Design review of an antibody Fv against a Fido domain-containing protein

The starting design was an antibody Fv modelled against a largely helical surface of a Fido domain-containing protein from the Patescibacteria group.

Target: MTSAKKTFQPVTLSGVCLIYELLHKNGFVSFPLTGGGKQKVDALVANINGSYFGVTPYETAELRAVAYLYFLIKDHPFTDGNKRTASLVFEVVCEMNSLKPNYQDFTLDALAVFIEKTREPDHQDVIRKLAKELFLKHEPERF

Starting design: VH: EVQLQQSGAELVKPGASVKLSCTASGFSSTRYNIHWVKQRPEQGLEWIGRISMENGETRYDPKFQGKATITADTSSNSAYLQVSSLTSEDTAVYYCARSLIYLNYFSYWGQGTSVTVSS VL: DIQMTQTTSSLSASLGDRVTISCRASQDVKGEVNWYQQKPDGTVKLLIYYTNYFGSGVPSRFSGSGSGTDYSLTISNLEQEDVATYFCQQVDSDPLTFGGGTKLEIK

Here is the predicted structure of the unmutated complex.
Amino acid sequence: MTSAKKTFQPVTLSGVCLIYELLHKNGFVSFPLTGGGKQKVDALVANINGSYFGVTPYETAELRAVAYLYFLIKDHPFTDGNKRTASLVFEVVCEMNSLKPNYQDFTLDALAVFIEKTREPDHQDVIRKLAKELFLKHEPERF
Amino acid sequence: EVQLQQSGAELVKPGASVKLSCTASGFSSTRYNIHWVKQRPEQGLEWIGRISMENGETRYDPKFQGKATITADTSSNSAYLQVSSLTSEDTAVYYCARSLIYLNYFSYWGQGTSVTVSS
Amino acid sequence: DIQMTQTTSSLSASLGDRVTISCRASQDVKGEVNWYQQKPDGTVKLLIYYTNYFGSGVPSRFSGSGSGTDYSLTISNLEQEDVATYFCQQVDSDPLTFGGGTKLEIK
Repeated sequence: MTSAKKTFQPVTLSGVCLIYELLHKNGFVSFPLTGGGKQKVDALVANINGSYFGVTPYETAELRAVAYLYFLIKDHPFTDGNKRTASLVFEVVCEMNSLKPNYQDFTLDALAVFIEKTREPDHQDVIRKLAKELFLKHEPERF
Repeated sequence: EVQLQQSGAELVKPGASVKLSCTASGFSSTRYNIHWVKQRPEQGLEWIGRISMENGETRYDPKFQGKATITADTSSNSAYLQVSSLTSEDTAVYYCARSLIYLNYFSYWGQGTSVTVSS
Repeated sequence: DIQMTQTTSSLSASLGDRVTISCRASQDVKGEVNWYQQKPDGTVKLLIYYTNYFGSGVPSRFSGSGSGTDYSLTISNLEQEDVATYFCQQVDSDPLTFGGGTKLEIK
């Protein structure tokens, strides 16, 4: 069951910033949040959730969730902790929207490293493939 | 469909110990904490402590150190609360609750386990 | 330890009303305040986290606000299902602490 309210609940600029600042407070990132970092986050949140002339590039909750993970790593808005922040934001977005990612084949940490290192220029294609991998129905065996 | 299932009600004698369980289902990650919360009859909520399901690290309210012990078994997605040297002050409902690591809001709660300490 | 004070322990209101439940921290908690609803049967649910973010599936008639030491939960257009006890919680520092609760009744 994805969302009971029929609408996607985004993590906003302030939500992403809150998560980064909590990581900083707890010693998991070393540098304070910068104004430039905030501006990059604002842009990526707007692009993930935007629609232009009836075109919605990330049309499902699953795609938008993966887009948060992907772009927080690729756009590198923070001095450090981009993978850590992106991973936590992804889990928050999933929880807010009742999404249940499947980590049987890859950990979230491994996915974050893969995203950081991939050189594929078609971002939407990568995001779609990752969403299929993360939200494909797993085998029901051994429950 | 995400669920925290707690063990059943306990009736115990003063001086004994009790071990309560909390089993998570519907989660595919261990990147979360299980918290334990005490509620005495007709009273508010008290945080006892938490355990990381990722690495087993615990934190306690100092009031409960030596009184409560939180453990986990990640292979069964279960956390446990042991309360020792029971007195009438330990008569309460005990809840488990889940948060993501580093984010201390309790997005899922168990149904609660009633513990009654009677002489 | 940070004390969280809900001075109103009990509140009575009518269906459709707008109610505000207050919570005060003994020191600045930097917006790290959550709100929970406990139904009469003991069921507890997250309503609001970190001042003003909605828990999953929470109706938009709930809202949170505040800063520093002063925080509030507002319920607009009160419904029968809102009969519950409401707790605030600070999570700025361990030990995590709850307010004493505000019991909301209809009528």

Binder residues are prefixed VH or VL, and all others belong to the target. Numbering is sequential along each chain.

CDR-H3 lay across L23, F28, L88 and V92 and reached the acidic E91 and E95, while CDR-H1 met E91, Y103 and D109. CDR-L2 rested along the helix from S14 to L22, and CDR-L1 and CDR-L3 converged on K25.

Each step made one mutation in the parent sequence, meaning the best design up to that point. All structures, and all gains, losses and neutral effects, were computational estimates rather than measurements.

1. VL Y50F was predicted to impair binding severely. This CDR-L2 ring lay against L18 and L22 with or without its hydroxyl, so its own contacts did not explain the drop. Elsewhere, VH R31 lost its salt bridge to E91, and VH L100 and VH L103 left L88, suggesting a wider shift in fit.

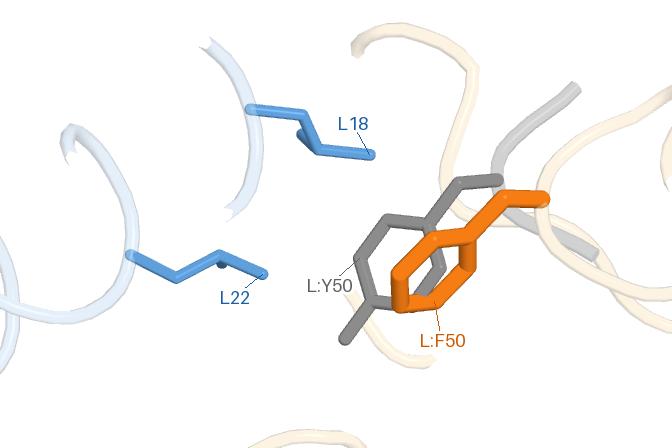
VL Y50F beside L18 and L22, with the old side chain gray, the new one orange and target residues blue. The close-ups each come from a single predicted structure, whose polar contacts are dashed; some don't hold up in repeat predictions, and the text doesn't count them.

2. VH S29T left predicted binding about the same and was not kept. Serine and threonine both rested on Y103 from CDR-H1, so the site apparently had room for an added methyl group without rewarding it.

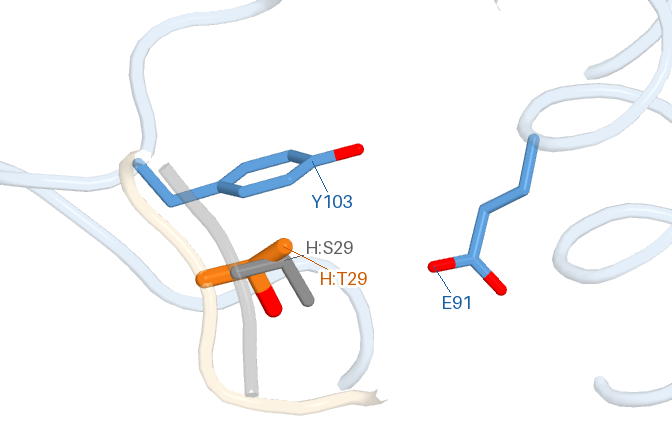
VH S29T with target residues E91 and Y103.

3. VH S28Y was predicted to be neutral, and the parent sequence stood. The CDR-H1 serine had only grazed P101 and Y103, and tyrosine merely brushed P101. The large ring seemed to find little to lie against on this target loop.

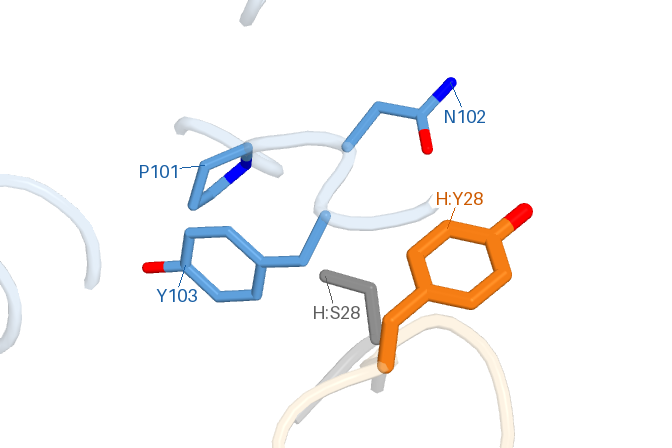
VH S28Y near P101, N102 and Y103.

4. VL E32Q was predicted to impair binding. The CDR-L1 glutamate had formed a salt bridge with K25, whereas glutamine, similar in size but uncharged, only skimmed L22 and K25. Losing the charge pair probably contributed, and VL Y53 also slipped from L18 and the S14 backbone.

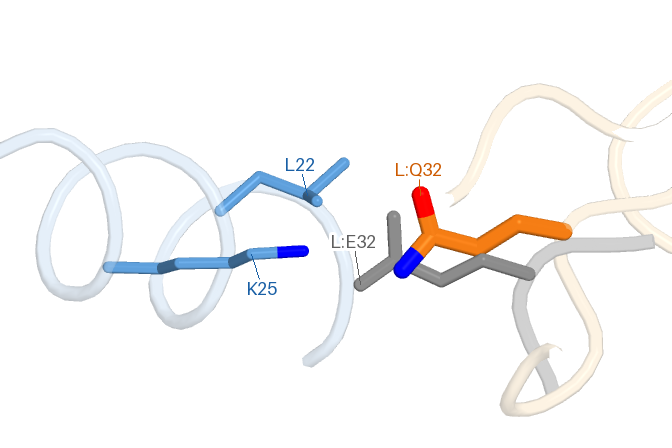
VL E32Q alongside L22 and K25.

5. VH I101L was predicted to improve binding and entered the parent sequence. The CDR-H3 isoleucine had scarcely reached L88, and leucine made no lasting target contact, so the benefit was presumably indirect. Moving the side-chain branch away from the backbone may have eased the loop's conformation. VH R31 gained packing against E91, while VL Y53 lost its hydrogen bond to the G15 backbone.

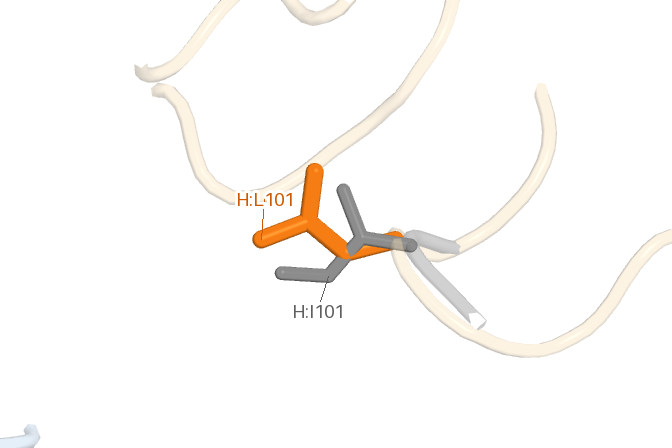
VH I101L, with no target residue near enough to draw.

6. With VH L100H, binding was predicted to be greatly impaired. The CDR-H3 leucine had nestled against L88, E91, V92 and E95. Histidine touched E91 and hydrogen-bonded to E95 but gave up the hydrophobic partners, and VH R31 lost its hold on E91 and L108. A polar ring appeared to suit this helical face poorly.

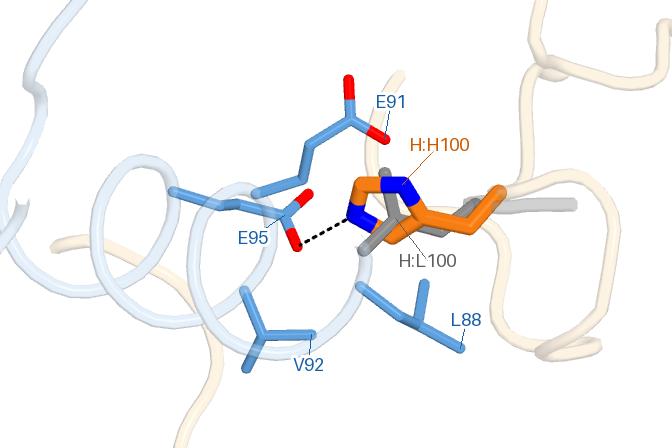
VH L100H among L88, E91, V92 and E95.

7. VH Y108N made no appreciable difference to predicted binding and was set aside. The tyrosine, at the end of CDR-H3, had leaned on E95, while asparagine had no stable partner on the target. That packing therefore looked dispensable.

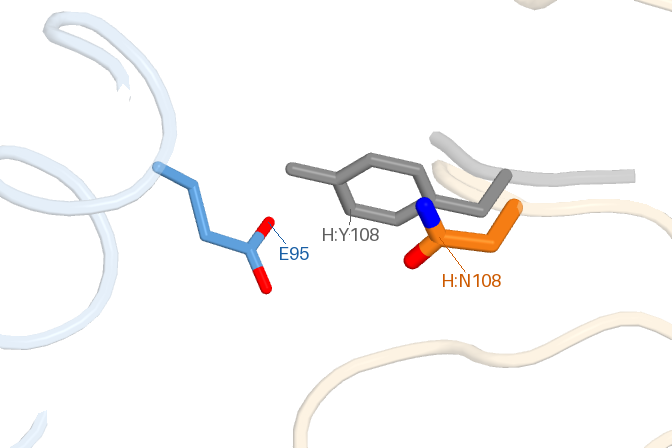
VH Y108N and target residue E95.

8. VL E32D was predicted to impair binding sharply. Aspartate preserved the salt bridge to K25, and the only contact lost was between VH L100 and E95, which hardly explained so large an effect. Charge alone was evidently insufficient, and reaching K25 with a shorter side chain may have strained the fit.

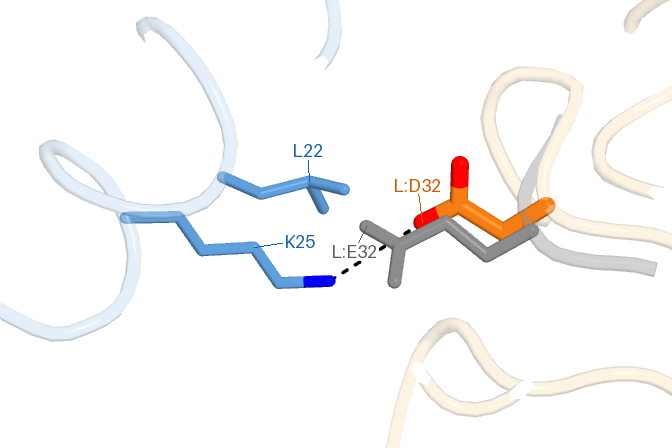
VL D32 replacing VL E32 near L22 and K25.

9. VL D92Y improved predicted binding and was carried forward. This CDR-L3 position kept its backbone hydrogen bond to K25, while its side chain traded a salt bridge for packing against the same lysine. An aromatic ring can lie along lysine's hydrocarbon stem, and with VL E32 already pairing with the charge, the aspartate may have been redundant.

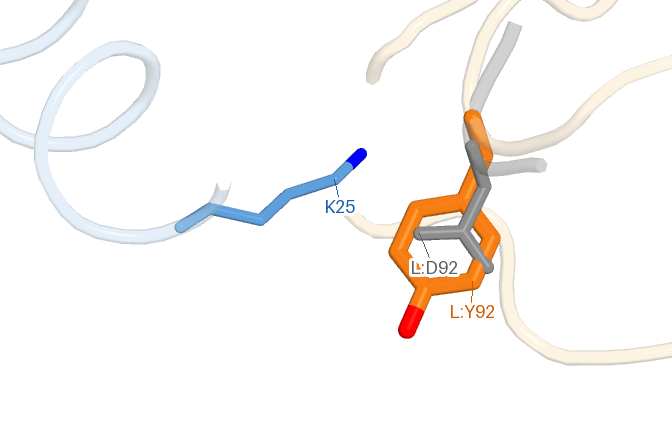
VL D92Y next to K25.

10. The framework mutation VL Y49M was predicted to impair binding. Tyrosine had made only glancing contact with V92 and M96, and methionine settled against M96. Despite that gain and others elsewhere, VH R31 lost packing against E91 and L108, and VH Y108 left E95. The closer local fit may have cost more than it returned.

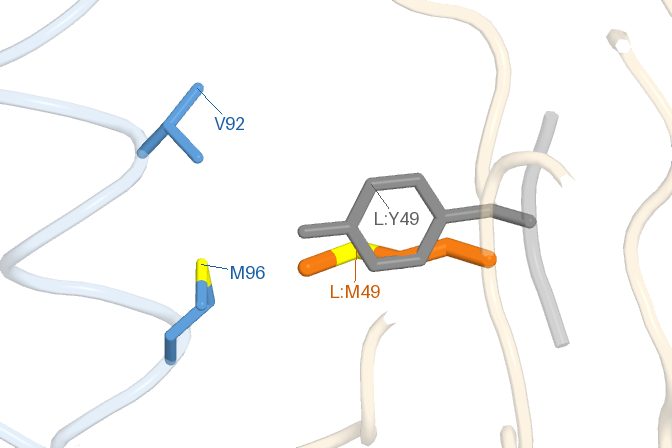
VL Y49M with V92 and M96.

11. VH S29D was predicted to impair binding heavily. Aspartate still lay against Y103, as serine had, but placed a negative charge close to E91. Since uncharged threonine had been tolerated here, repulsion between the carboxylates was a likelier cause than size.

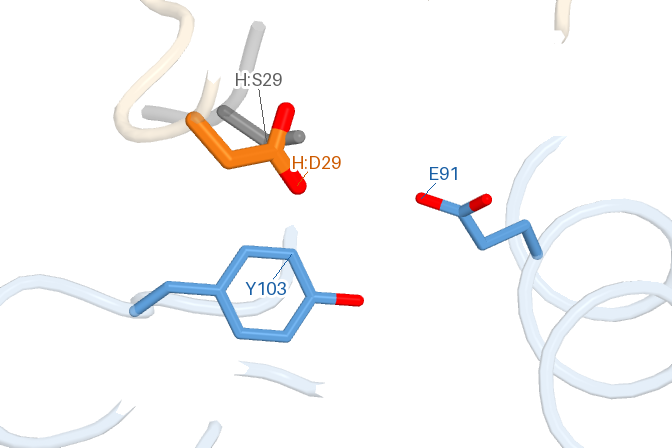
VH S29D beside E91 and Y103.

12. VH L100H, repeated in the parent sequence that now held VL Y92, was again predicted to impair binding severely. Leucine had contacted E91, V92 and E95, and this time histidine lay against L88, E91 and V92 while hydrogen-bonding to E95. Lost hydrophobic contact at this position thus could not explain both results. Common to both were a polar ring in the interface and the loss of VH R31 packing against E91 and L108.

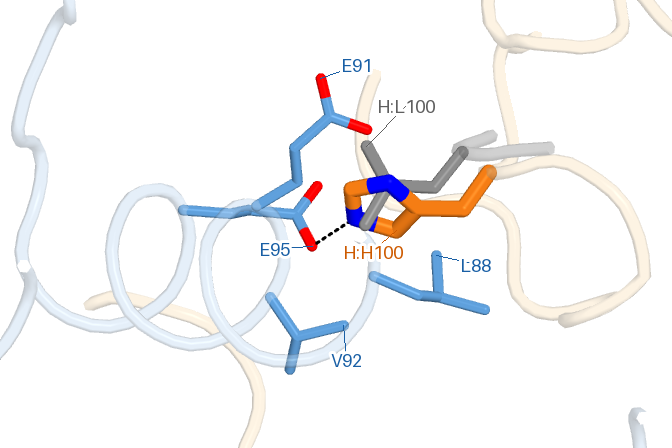
VH L100H shown with L88, E91, V92 and E95.

13. For VL E32F, the prediction was a large impairment of binding. Phenylalanine reached L18 and L22 but surrendered the salt bridge to K25, and the hydrophobic gain apparently did not compensate. Taken with glutamine and aspartate, this suggested that the position needed both the charge and the length of glutamate.

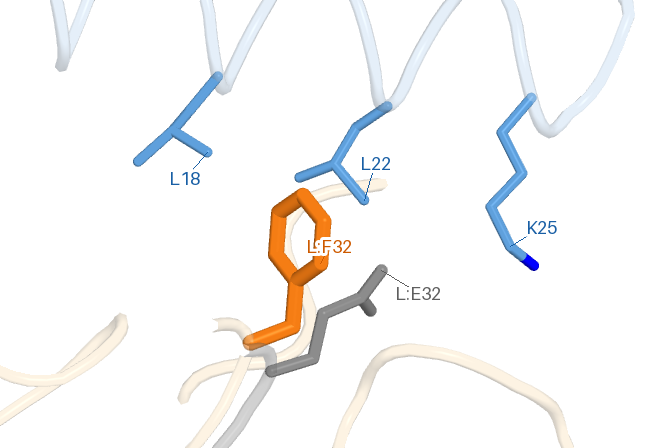
VL E32F near L18, L22 and K25.

14. VH E54Q was predicted to improve binding and joined the parent sequence. Neither residue at this CDR-H2 position held a steady target contact, but VH Y105 gained packing against M96 and the VL F54 backbone formed a hydrogen bond to Q9. Removing a negative charge might have eased longer-range repulsion from the target's acidic patch, though the contacts did not establish that.

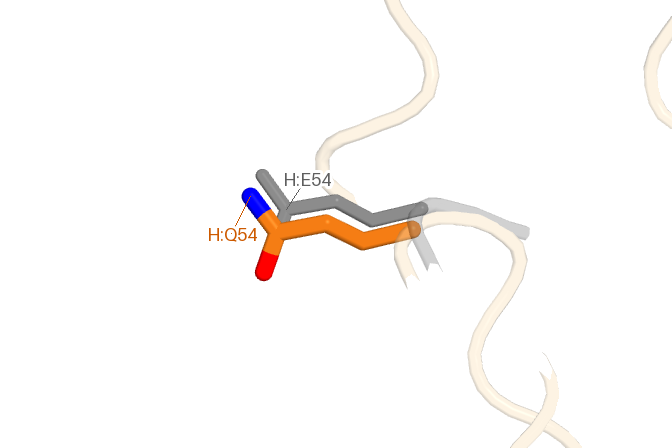
VH E54Q, with no target residue within drawing distance.

15. VH R98Y impaired predicted binding. At the base of CDR-H3, arginine had formed a salt bridge with E95, which tyrosine hardly reached. VH L100 also came away from E95, and VH L103 from I19, so the charge pair may have helped seat the loop.

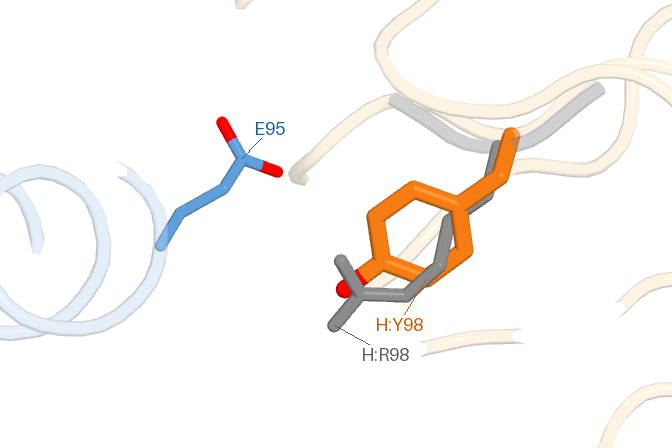
VH R98Y alongside E95.

16. VH R31Y was predicted to impair binding greatly. The CDR-H1 arginine had formed salt bridges with E91 and D109 and lain against E91 and L108. Tyrosine contacted S87, L88 and D109 and hydrogen-bonded to D109, but a neutral hydroxyl was probably a poor substitute for a positive charge between acids.

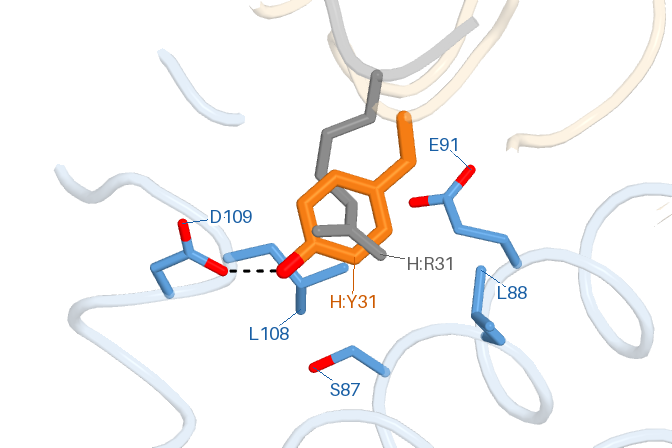
VH R31Y among S87, L88, E91, L108 and D109.

17. VH Y108K brought a large predicted impairment of binding. Tyrosine's packing against E95 disappeared, and lysine found no lasting partner despite its complementary charge. Asparagine had shed the same packing harmlessly in an earlier parent sequence, so lysine more likely disturbed its neighbours: VH S107 lost its hydrogen bond to E95, and VH Y105 left M96.

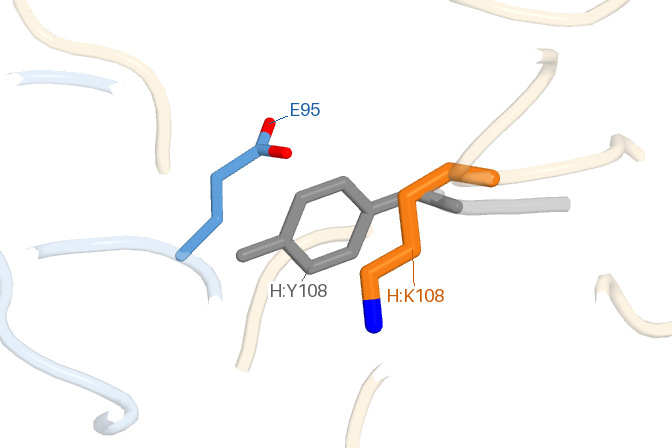
VH Y108K with target residue E95.

The best design came from step 14 and combined VH I101L, VL D92Y and VH E54Q. It was predicted to bind far better than the start, and its interface was modelled with confidence.

Final design: VH: EVQLQQSGAELVKPGASVKLSCTASGFSSTRYNIHWVKQRPEQGLEWIGRISMQNGETRYDPKFQGKATITADTSSNSAYLQVSSLTSEDTAVYYCARSLLYLNYFSYWGQGTSVTVSS VL: DIQMTQTTSSLSASLGDRVTISCRASQDVKGEVNWYQQKPDGTVKLLIYYTNYFGSGVPSRFSGSGSGTDYSLTISNLEQEDVATYFCQQVYSDPLTFGGGTKLEIK

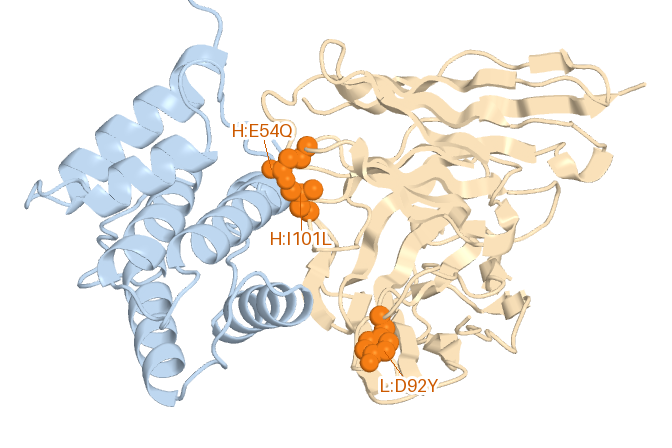
The final complex, with the target pale blue, the binder pale orange and side chains that differ from the start as orange spheres.

For this target, the predictions favored well-placed complementary charges: arginine at VH 31 for E91 and D109, arginine at VH 98 for E95, and glutamate specifically at VL 32 for K25. On the helical faces they preferred leucine at VH 100, against E91, V92 and E95, and tyrosine at VL 50, against L18 and L22. VH 29 suited a small, uncharged residue beside Y103. VH Y102, VH L103, VH S107 and VL Y53 also formed part of the interface, but were never varied.

The predicted gains lay around this core. They came from leucine at VH 101 and glutamine at VH 54, neither in steady contact with the target, and from tyrosine at VL 92, which retained only its backbone hydrogen bond to K25 in the final model. The predictions argued against an acid at VH 29, histidine at VH 100, lysine at VH 108, methionine at VL 49 and phenylalanine at VL 50, and against trading the salt bridges of VH R31, VH R98 or VL E32 for aromatic side chains.